Substitutions in a nanobody against a DUF861 protein

This site posed a mixed chemical problem. A loop rich in glycine and serine offered mostly backbone and small polar groups, while the neighboring strands presented hydrophobic side chains alongside acidic ones. The target was a DUF861 domain-containing protein from Rhodobacterales, and the binder was a 120-residue nanobody.

Target: MAARFFALDPHGPQGGIQPGSSIDIANVLSGTPNERSASFASLGARFDVGIFVSDAYEERIDDYPVFEVMVILDGHATAESDDGVVTALEPGRVYLLEPGWSGTWRQSEAVRKFTVVFQP

Starting nanobody: EVQLVESGGGLVQAGGSLRLSCAASGFTVSTDLMTWYRQAPGKEREWVAAIDSGGNIQYADSVKGRFTISRDNSKNTVYLQMNSLKPEDTAVYYCNVQEKHARRLFTHYWGQGTQVTVSS

Predicted structure:
């Protein structure tokens, strides 16, 4: 199979987006995420490039396990770190979440984002 | 080793019912996201119903109100009850589990499928 160079469709790959279980429901503080996602590319169990969609919810995060780059396509969220720093996430912006981060994720509306995930 | 074996498919008249079973081994059905997919000839595989570890259930719009997913932990088995079947439900039905390695990182396992044919 030849390597490809291609654009990531902001509405997902062919076949659409499907239910996923990335969000640990035990850590959900409010709301129902109804998470859906799809992979554009992955390499083993260590790397994924995909699209992720979730409804409004709030989540407690302790010691995030992976590097995650987020390209926000639609919707808004906030991330409040345990040391009090609040980061607003908004469409058209790109964010990095590093392993070890702890805080609270809050989203009052649906969010759609490209994600790149790497487990060191 | 994870194995999924589907059964319960067959030929049924429109308006009829079938119950599909997905017997699992090598993991516990209550610990991972279990999803039924289907694939009609010439079409892409599509998700139909999913049940997560917390018992949260999602259905595709095309089957909502007609299909019911359930789990029997004592038999390590997931079911799809299909009522009010239509010819457009004709497909091979697959069971899928997403084994979580880390947030956003999964391995998918698939059964070999069971044929459902709905005649008018």
């Amino acid at each position: 199979m030849a390597a490809r160079f291609f654009a990531l469709d902001p509405h997902g790959p062919q076949g659409g987006i499907q239910p996923g279980s990335s969000i640990d429901i035990a850590n959900v503080l409010s709301g129902t995420p109804n998470e859906r996602s799809a992979s554009f590319a992955s390499l083993g169990a260590r790397f994924d490039v995909g699209i992720f969609v979730s409804d409004a919810y709030e989540e407690r995060i302790d010691d995030y396990p992976v590097f995650e780059v987020m390209v926000i396509l639609d919707g808004h969220a906030t991330a409040e770190s345990d040391d009090g720093v609040v980061t607003a996430l908004e469409p058209g912006r790109v964010y990095l979440l590093e392993p070890g981060w702890s805080g609270t994720w809050r989203q009052s509306e649906a969010v759609r984002k490209f994600t790149v995930v790497f487990q060191p | 080793e994870v194995q999924l074996v589907e059964s319960g498919g067959g030929l049924v008249q429109a308006g009829g019912s079938l119950r599909l079973s997905c017997a699992a081994s090598g993991f516990t059905v209550s610990t991972d996201l279990m999803t039924w997919y289907r694939q009609a000839p010439g079409k892409e595989r599509e998700w139909v119903a999913a049940i997560d570890s917390g018992g949260n259930i999602q259905y595709a719009d095309s089957v909502k109100g007609r299909f019911t997913i359930s789990r029997d932990n004592s038999k390590n088995t997931v079911y799809l009850q299909m009522n009010s079947l239509k010819p457009e439900d004709t497909a091979v039905y697959y069971c899928n589990v997403q084994e979580k390695h880390a947030r956003r990182l999964f391995t998918h396992y698939w059964g070999q499928g069971t044929q459902v044919t709905v005649s008018s």

All structures and outcomes here were computed, and none was tested by experiment. Numbering is sequential along each chain rather than by an antibody scheme. Every substitution was made in the binder, and each mutant was compared with the parent, the best design up to that point.

1. Aspartate 32 to histidine, in CDR1, was favored by the calculation and gave a new parent. Neither side chain made steady contact with the target. Elsewhere, binder Trp47 gained a hydrogen bond to the backbone of target Ile17 and binder Asp52 settled against target Ile25, so the benefit was probably indirect.

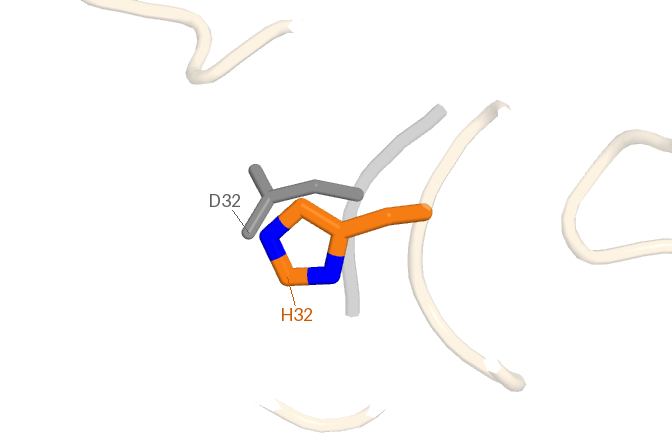
Aspartate 32 to histidine, with the old side chain gray and the new one orange; target residues, blue in other close-ups, are too distant to be drawn. Dashes in these pictures mark polar contacts in a single prediction; the description keeps to bonds found in a majority of the models.

2. Leucine 33 to threonine, paired with arginine 104 to lysine in CDR3, was predicted to be deleterious. Leucine had rested on target Pro19, Gly20 and Ser21, which the smaller threonine no longer held. Lysine kept the salt bridge to target Glu68 but lost arginine's packing on target Ser22 and Thr115. Either loss could have mattered.

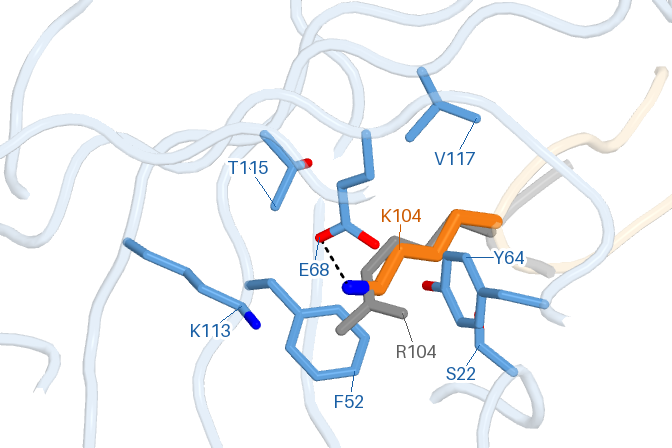
Arginine 104 to lysine, with target Ser22, Phe52, Glu68 and Thr115.

3. The calculation disfavored histidine 101 to valine, in CDR3. Both side chains lay against target Ala45, so the local contact offered no explanation. Farther away, binder Tyr37 lost its packing on target Gln18.

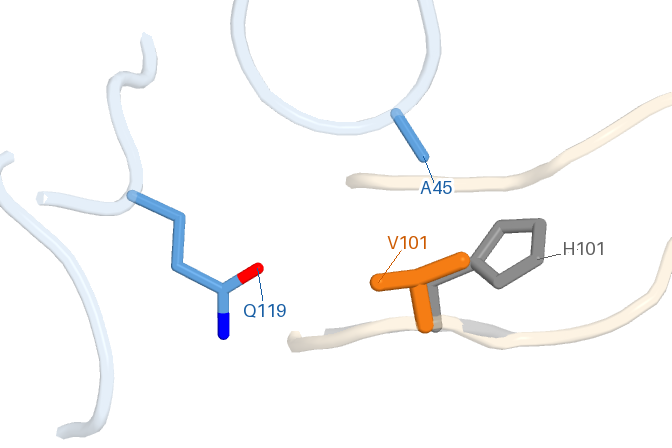
Histidine 101 to valine, beside target Ala45 and Gln119.

4. Serine 53 to aspartate, in CDR2, with arginine 103 to histidine, in CDR3, was strongly disfavored, and no reliable complex was modelled. The serine had only grazed target Ile25. The arginine had formed a salt bridge with target Glu59 and packed against target Ser22, Ile23, Tyr64 and Pro65. A short, mostly uncharged histidine would be a poor replacement, though the aspartate may have contributed.

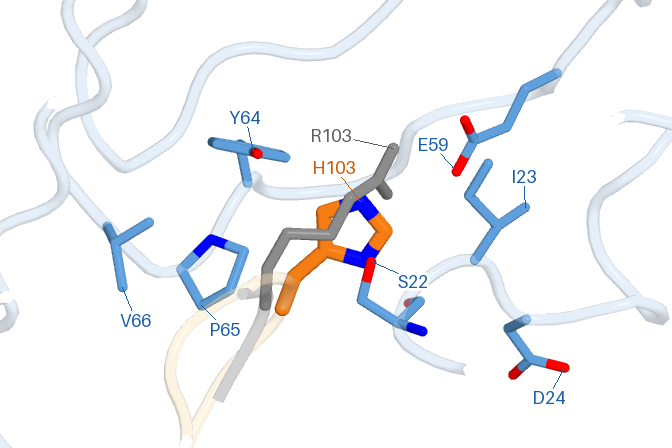
Arginine 103 to histidine, with target Ile23, Glu59, Tyr64 and Pro65.

5. Lysine 100 to phenylalanine, in CDR3, was predicted to be deleterious. The lysine had hydrogen-bonded to the backbone of target Ser21 and Ser22, whereas the ring merely leaned on Ser22. That exposed backbone apparently preferred a hydrogen-bond donor to a nonpolar surface.

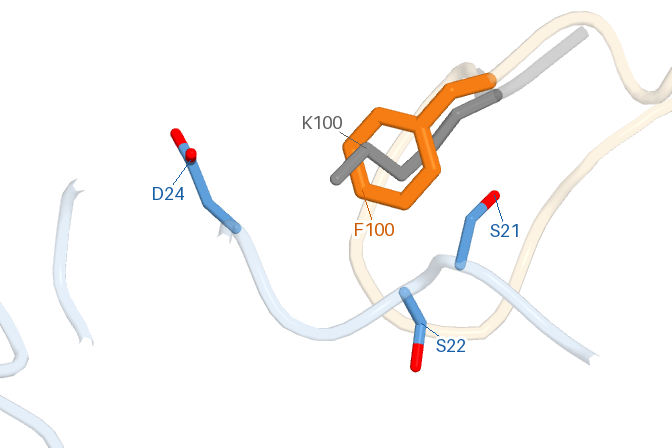
Lysine 100 to phenylalanine, near target Ser21, Ser22 and Asp24.

6. Combining leucine 33 to phenylalanine with arginine 103 to glycine was strongly disfavored. The mutant had no dependable placement on the target. Glycine removed the side chain that had reached target Glu59 and Tyr64, and phenylalanine may have been too bulky against target Pro19 and Gly20.

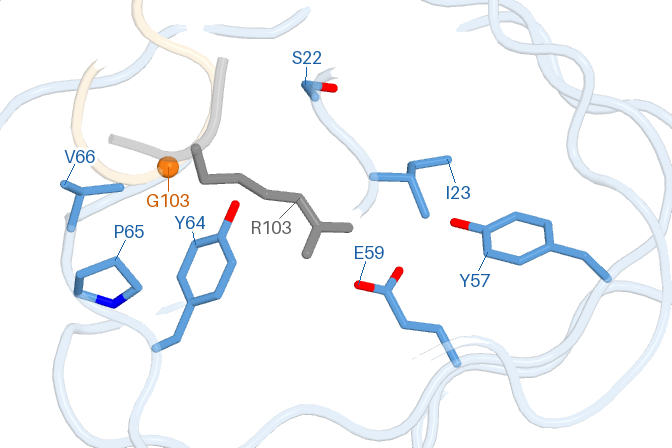
Arginine 103 to glycine, with target Ile23, Glu59 and Tyr64.

7. Glycine 54 to arginine, in CDR2, together with arginine 103 to lysine, was disfavored by the calculation. The new arginine found no stable partner. Lysine preserved the contacts with target Glu59 and Tyr64 but gave up those with target Ser22, Ile23 and Pro65. This suggested that arginine's length and flat guanidinium group mattered as well as its charge.

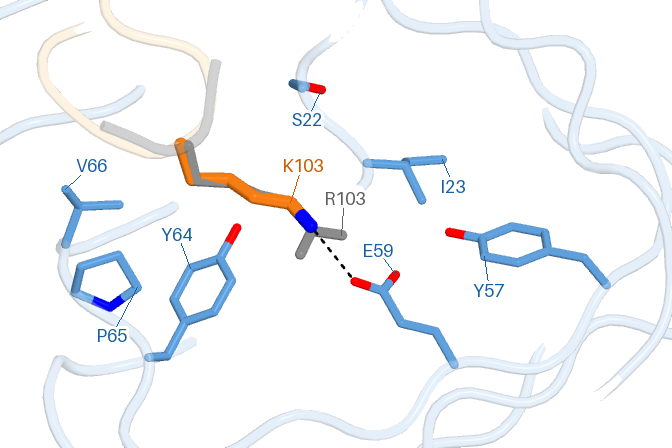
Arginine 103 to lysine, with target Ser22, Ile23, Glu59, Tyr64 and Pro65.

8. The mutant carrying leucine 33 to isoleucine and serine 53 to alanine was also disfavored. Isoleucine still covered target Pro19 and Gly20 but missed target Ser21, and alanine lost the faint contact with target Ile25. Branching nearer the backbone may have altered the fit at position 33, although the pairing left the cause uncertain.

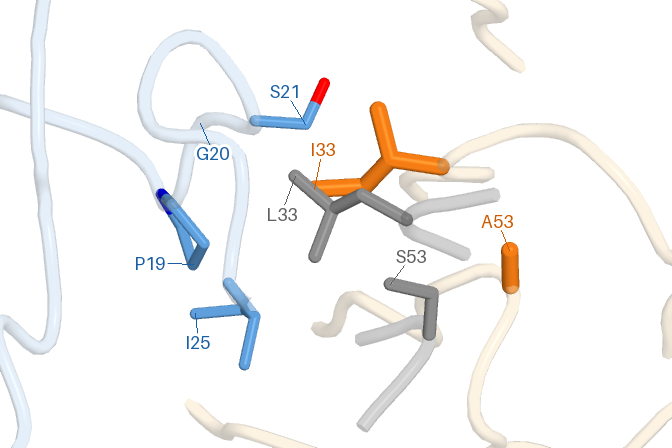
Leucine 33 to isoleucine and serine 53 to alanine, with target Pro19, Gly20, Ser21 and Ile25.

9. Serine 53 to phenylalanine, with leucine 105 to aspartate in CDR3, was predicted to be roughly neutral, and the parent was retained. Leucine had covered target Ala45, Arg46, Phe47 and Val117; aspartate kept only Ala45. Meanwhile, phenylalanine packed against target Ile25, and binder Arg103 gained hydrogen bonds to target Ser22 and Tyr64. These gains may have offset the lost hydrophobic contact.

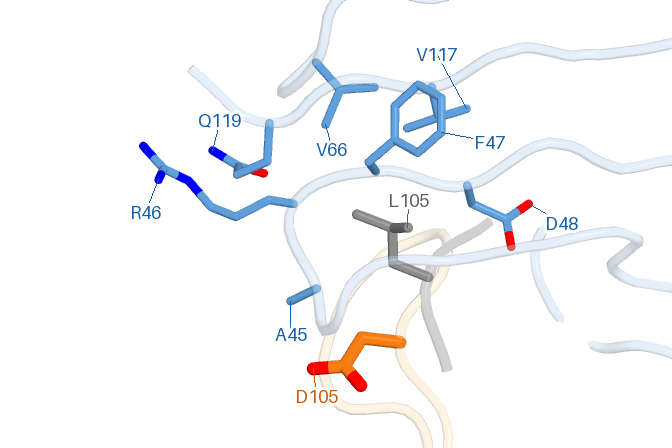
Leucine 105 to aspartate, with target Ala45, Arg46, Phe47 and Val117.

10. The calculation strongly disfavored glycine 54 to leucine with arginine 103 to tyrosine, and could not place this mutant with confidence. Tyrosine offered a flat surface but no positive charge for target Glu59. The leucine added bulk where glycine had just brushed target Ile25, and its share of the effect was unknown.

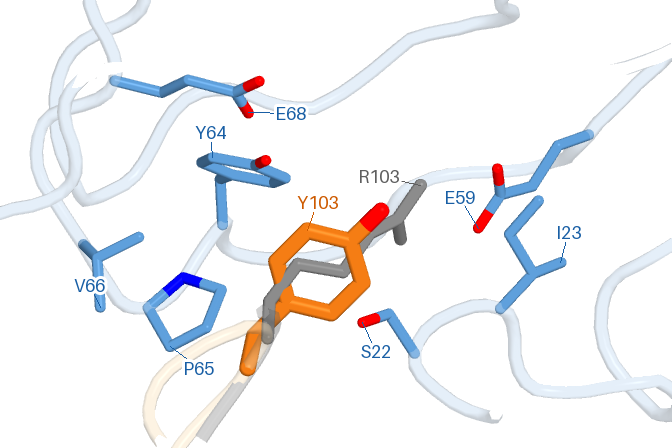
Arginine 103 to tyrosine, with target Glu59, Tyr64 and Pro65.

11. Leucine 33 to valine plus arginine 104 to tryptophan was predicted to be severely deleterious. No trustworthy pose emerged. Valine shortened the side chain facing the target loop, while tryptophan may have been too large for the space arginine had occupied among target Ser22, Phe52, Glu68 and Val117.

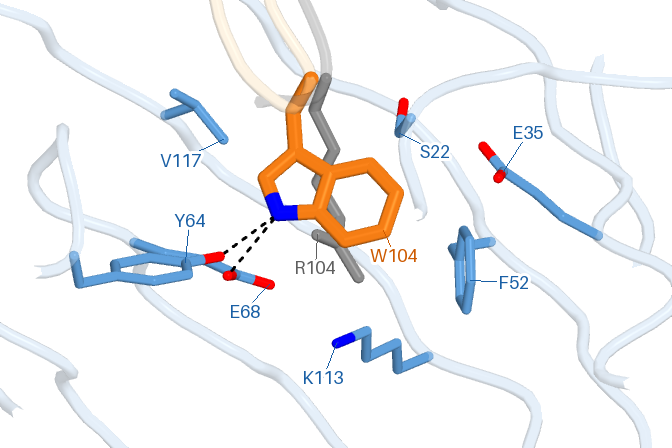
Arginine 104 to tryptophan, with target Ser22, Phe52, Glu68 and Val117.

12. Leucine 33 to valine, this time with leucine 105 to valine, was strongly disfavored. Again the complex was poorly defined. The shorter side chains might have loosened the packing on both target Pro19 and target Phe47. Since Val33 was shared with the previous mutant, and an aspartate at 105 had been accommodated, position 33 was a reasonable suspect.

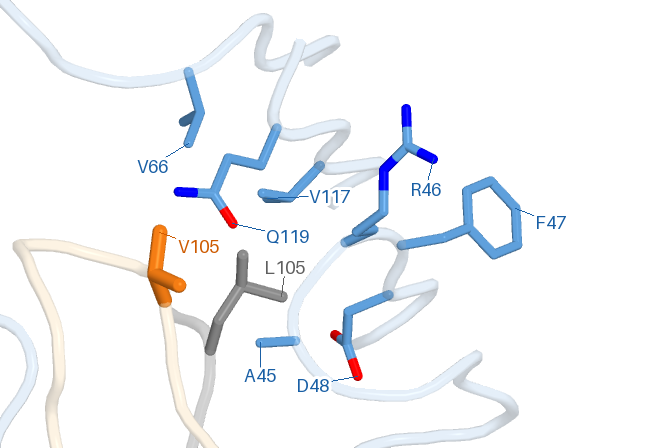
Leucine 105 to valine, with target Ala45, Phe47 and Val117.

13. Serine 53 to glycine with arginine 104 to lysine was predicted to be deleterious. Glycine lost the marginal contact with target Ile25. As before, lysine paired with target Glu68, sat near the like charge of target Lys113, and left target Ser22 and Thr115. Keeping the salt bridge was apparently not enough.

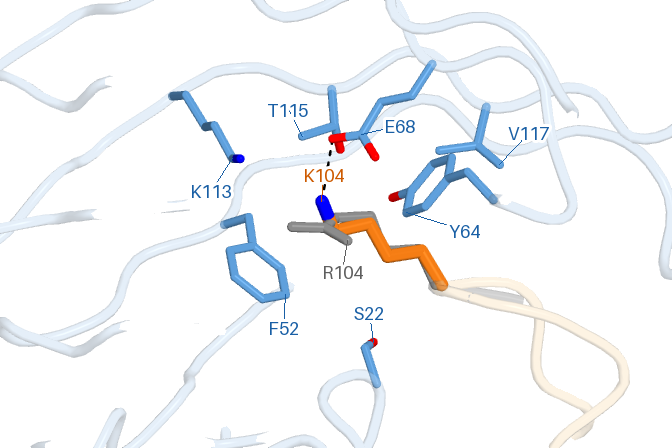
Arginine 104 to lysine, with target Ser22, Glu68, Lys113 and Thr115.

14. The calculation favored glutamine 58 to phenylalanine, in CDR2, with arginine 104 to histidine, and this mutant became the parent. Position 58 moved from target Asn34 to target Pro19, a natural partner for an aromatic ring. Histidine exchanged the salt bridge for hydrogen bonds to target Glu68 and Ser22, kept the packing on target Phe52 and Val117, and relieved the like-charge approach to target Lys113. In the framework, binder Trp47 gained a backbone hydrogen bond with target Gly15. Neither substitution could be credited separately.

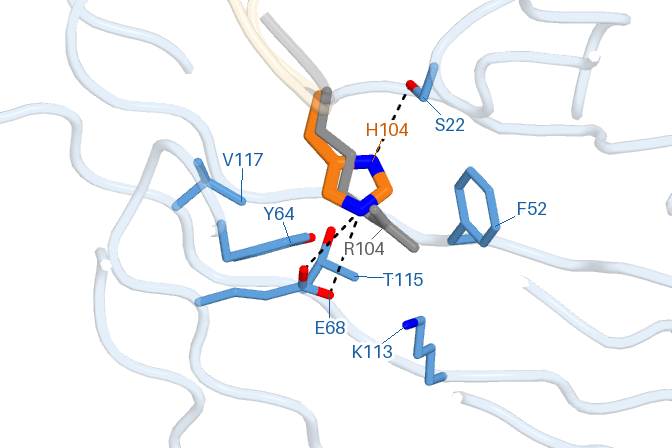
Arginine 104 to histidine, with target Ser22, Phe52, Glu68, Lys113 and Val117.

15. Glutamine 98 to arginine, in CDR3, with histidine 101 to valine, was predicted to be beneficial, and both were carried forward. Arginine skimmed the target loop from Gln18 to Ser21, a longer stretch than glutamine had. Valine stayed on target Ala45, and binder Phe106 gained packing on target Ser21. Valine alone had been disfavored, which hinted at a role for arginine, but the parent had changed since then and these light contacts explained little.

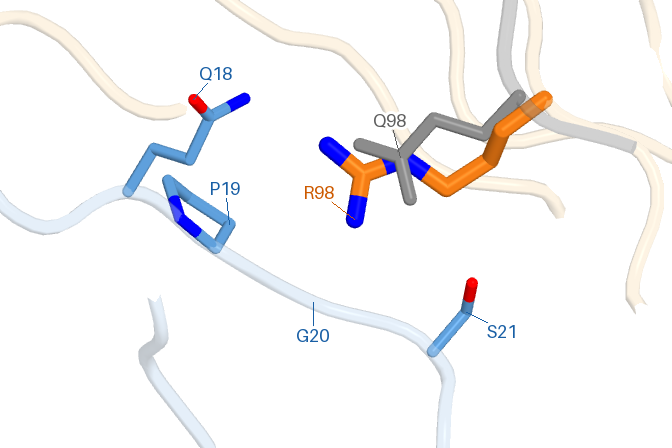
Glutamine 98 to arginine, along target Gln18, Pro19, Gly20 and Ser21.

16. Arginine 103 to lysine with phenylalanine 106 to leucine, both in CDR3, was strongly disfavored and gave no credible pose. Lysine had earlier covered less of the target than arginine, and leucine now removed the ring lying on target Ser21 and Ser22. Together they may have left that part of the loop poorly supported.

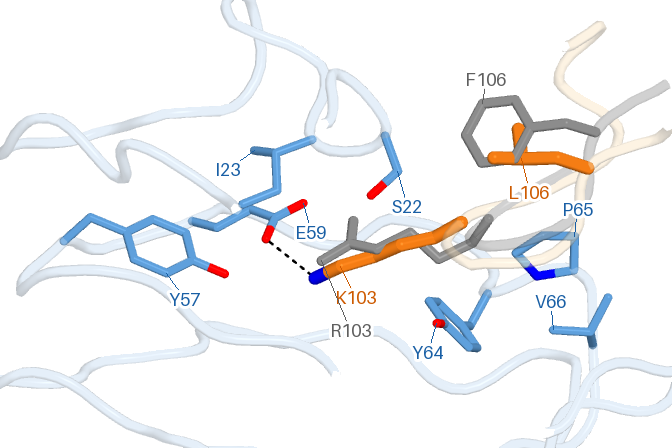
Arginine 103 to lysine and phenylalanine 106 to leucine, with target Ser22, Ile23, Glu59 and Tyr64.

17. Alanine 50 to valine and glycine 54 to serine, both in CDR2, were favored by the calculation and entered the parent. Valine packed against target Pro19, which alanine had scarcely reached, and binder Thr35 gained a hydrogen bond to target Gln18. Position 54 made no lasting contact before or after, so fuller packing on the proline was the likelier explanation, though it was not isolated.

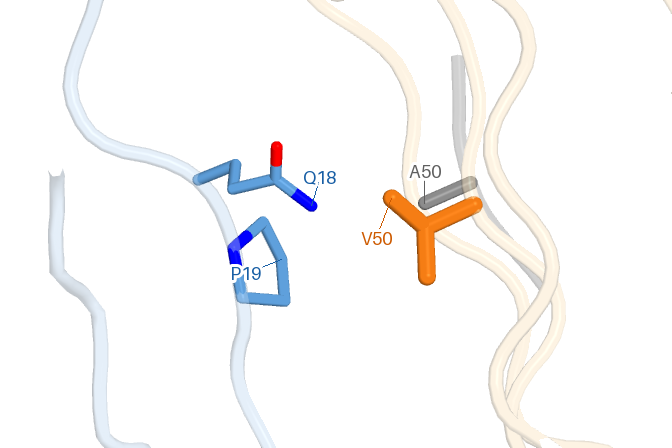
Alanine 50 to valine, beside target Gln18 and Pro19.

18. Lysine 100 to threonine was predicted to be severely deleterious. Threonine still touched target Ser22 but lost the hydrogen bond to its backbone, and binder Trp47 lost its backbone hydrogen bond with target Gly15. Taken with the phenylalanine mutant, this suggested that position 100 needed a donor long enough to reach the target's main chain.

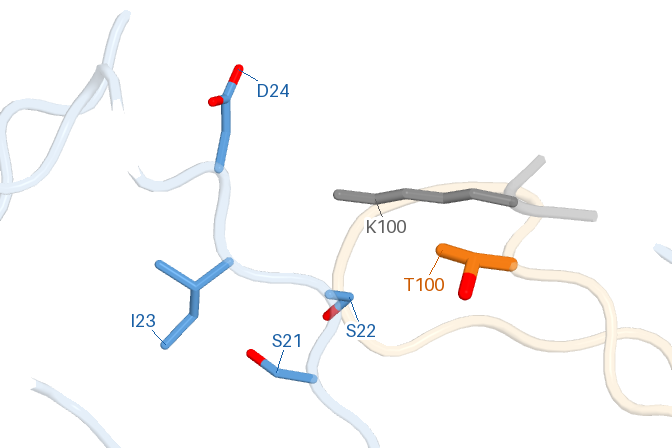
Lysine 100 to threonine, near target Ser21, Ser22, Ile23 and Asp24.

The best design was mutant 17, which carried His32, Val50, Ser54, Phe58, Arg98, Val101 and His104. The calculation favored it strongly over the starting nanobody and modelled its interface with confidence.

Final nanobody: EVQLVESGGGLVQAGGSLRLSCAASGFTVSTHLMTWYRQAPGKEREWVAVIDSSGNIFYADSVKGRFTISRDNSKNTVYLQMNSLKPEDTAVYYCNVREKVARHLFTHYWGQGTQVTVSS

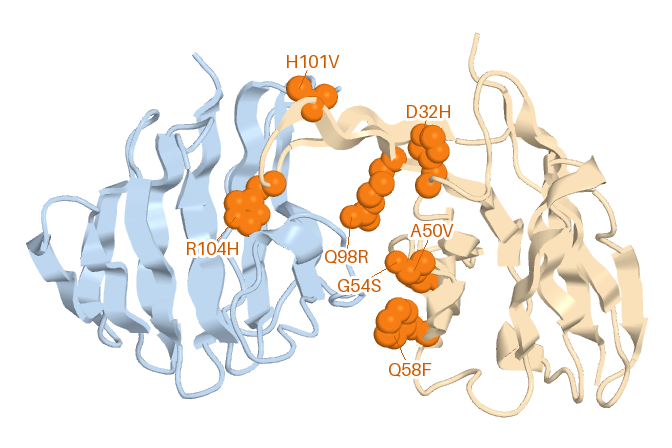
The final complex, with the target pale blue, the binder pale orange and the side chains that differ from the start as orange spheres.

For this target, the predictions favored a binder that held the loop with its framework and CDR2 while CDR3 reached the strands. Binder Trp47 followed the target from Gly15 to Pro19, and binder Thr35 and Tyr37 hydrogen-bonded to target Gln18. Nonpolar side chains at binder positions 50 and 58 covered target Pro19, with binder Leu33 on target Gly20. In CDR3, the preferred side chains were a long donor, Lys100, for the backbone of target Ser22; Arg103 for target Glu59 and Tyr64; and a compact polar ring, His104, between target Ser22, Glu68 and Phe52. Binder Leu105 covered target Phe47 and Val117, although its loss was tolerated in one pairing.

The predictions argued most directly against replacing binder Lys100 with a short or nonpolar residue. They also disfavored every mutant that replaced binder Leu33 or Arg103, or put lysine or tryptophan at 104, though each of those substitutions was tested only alongside another.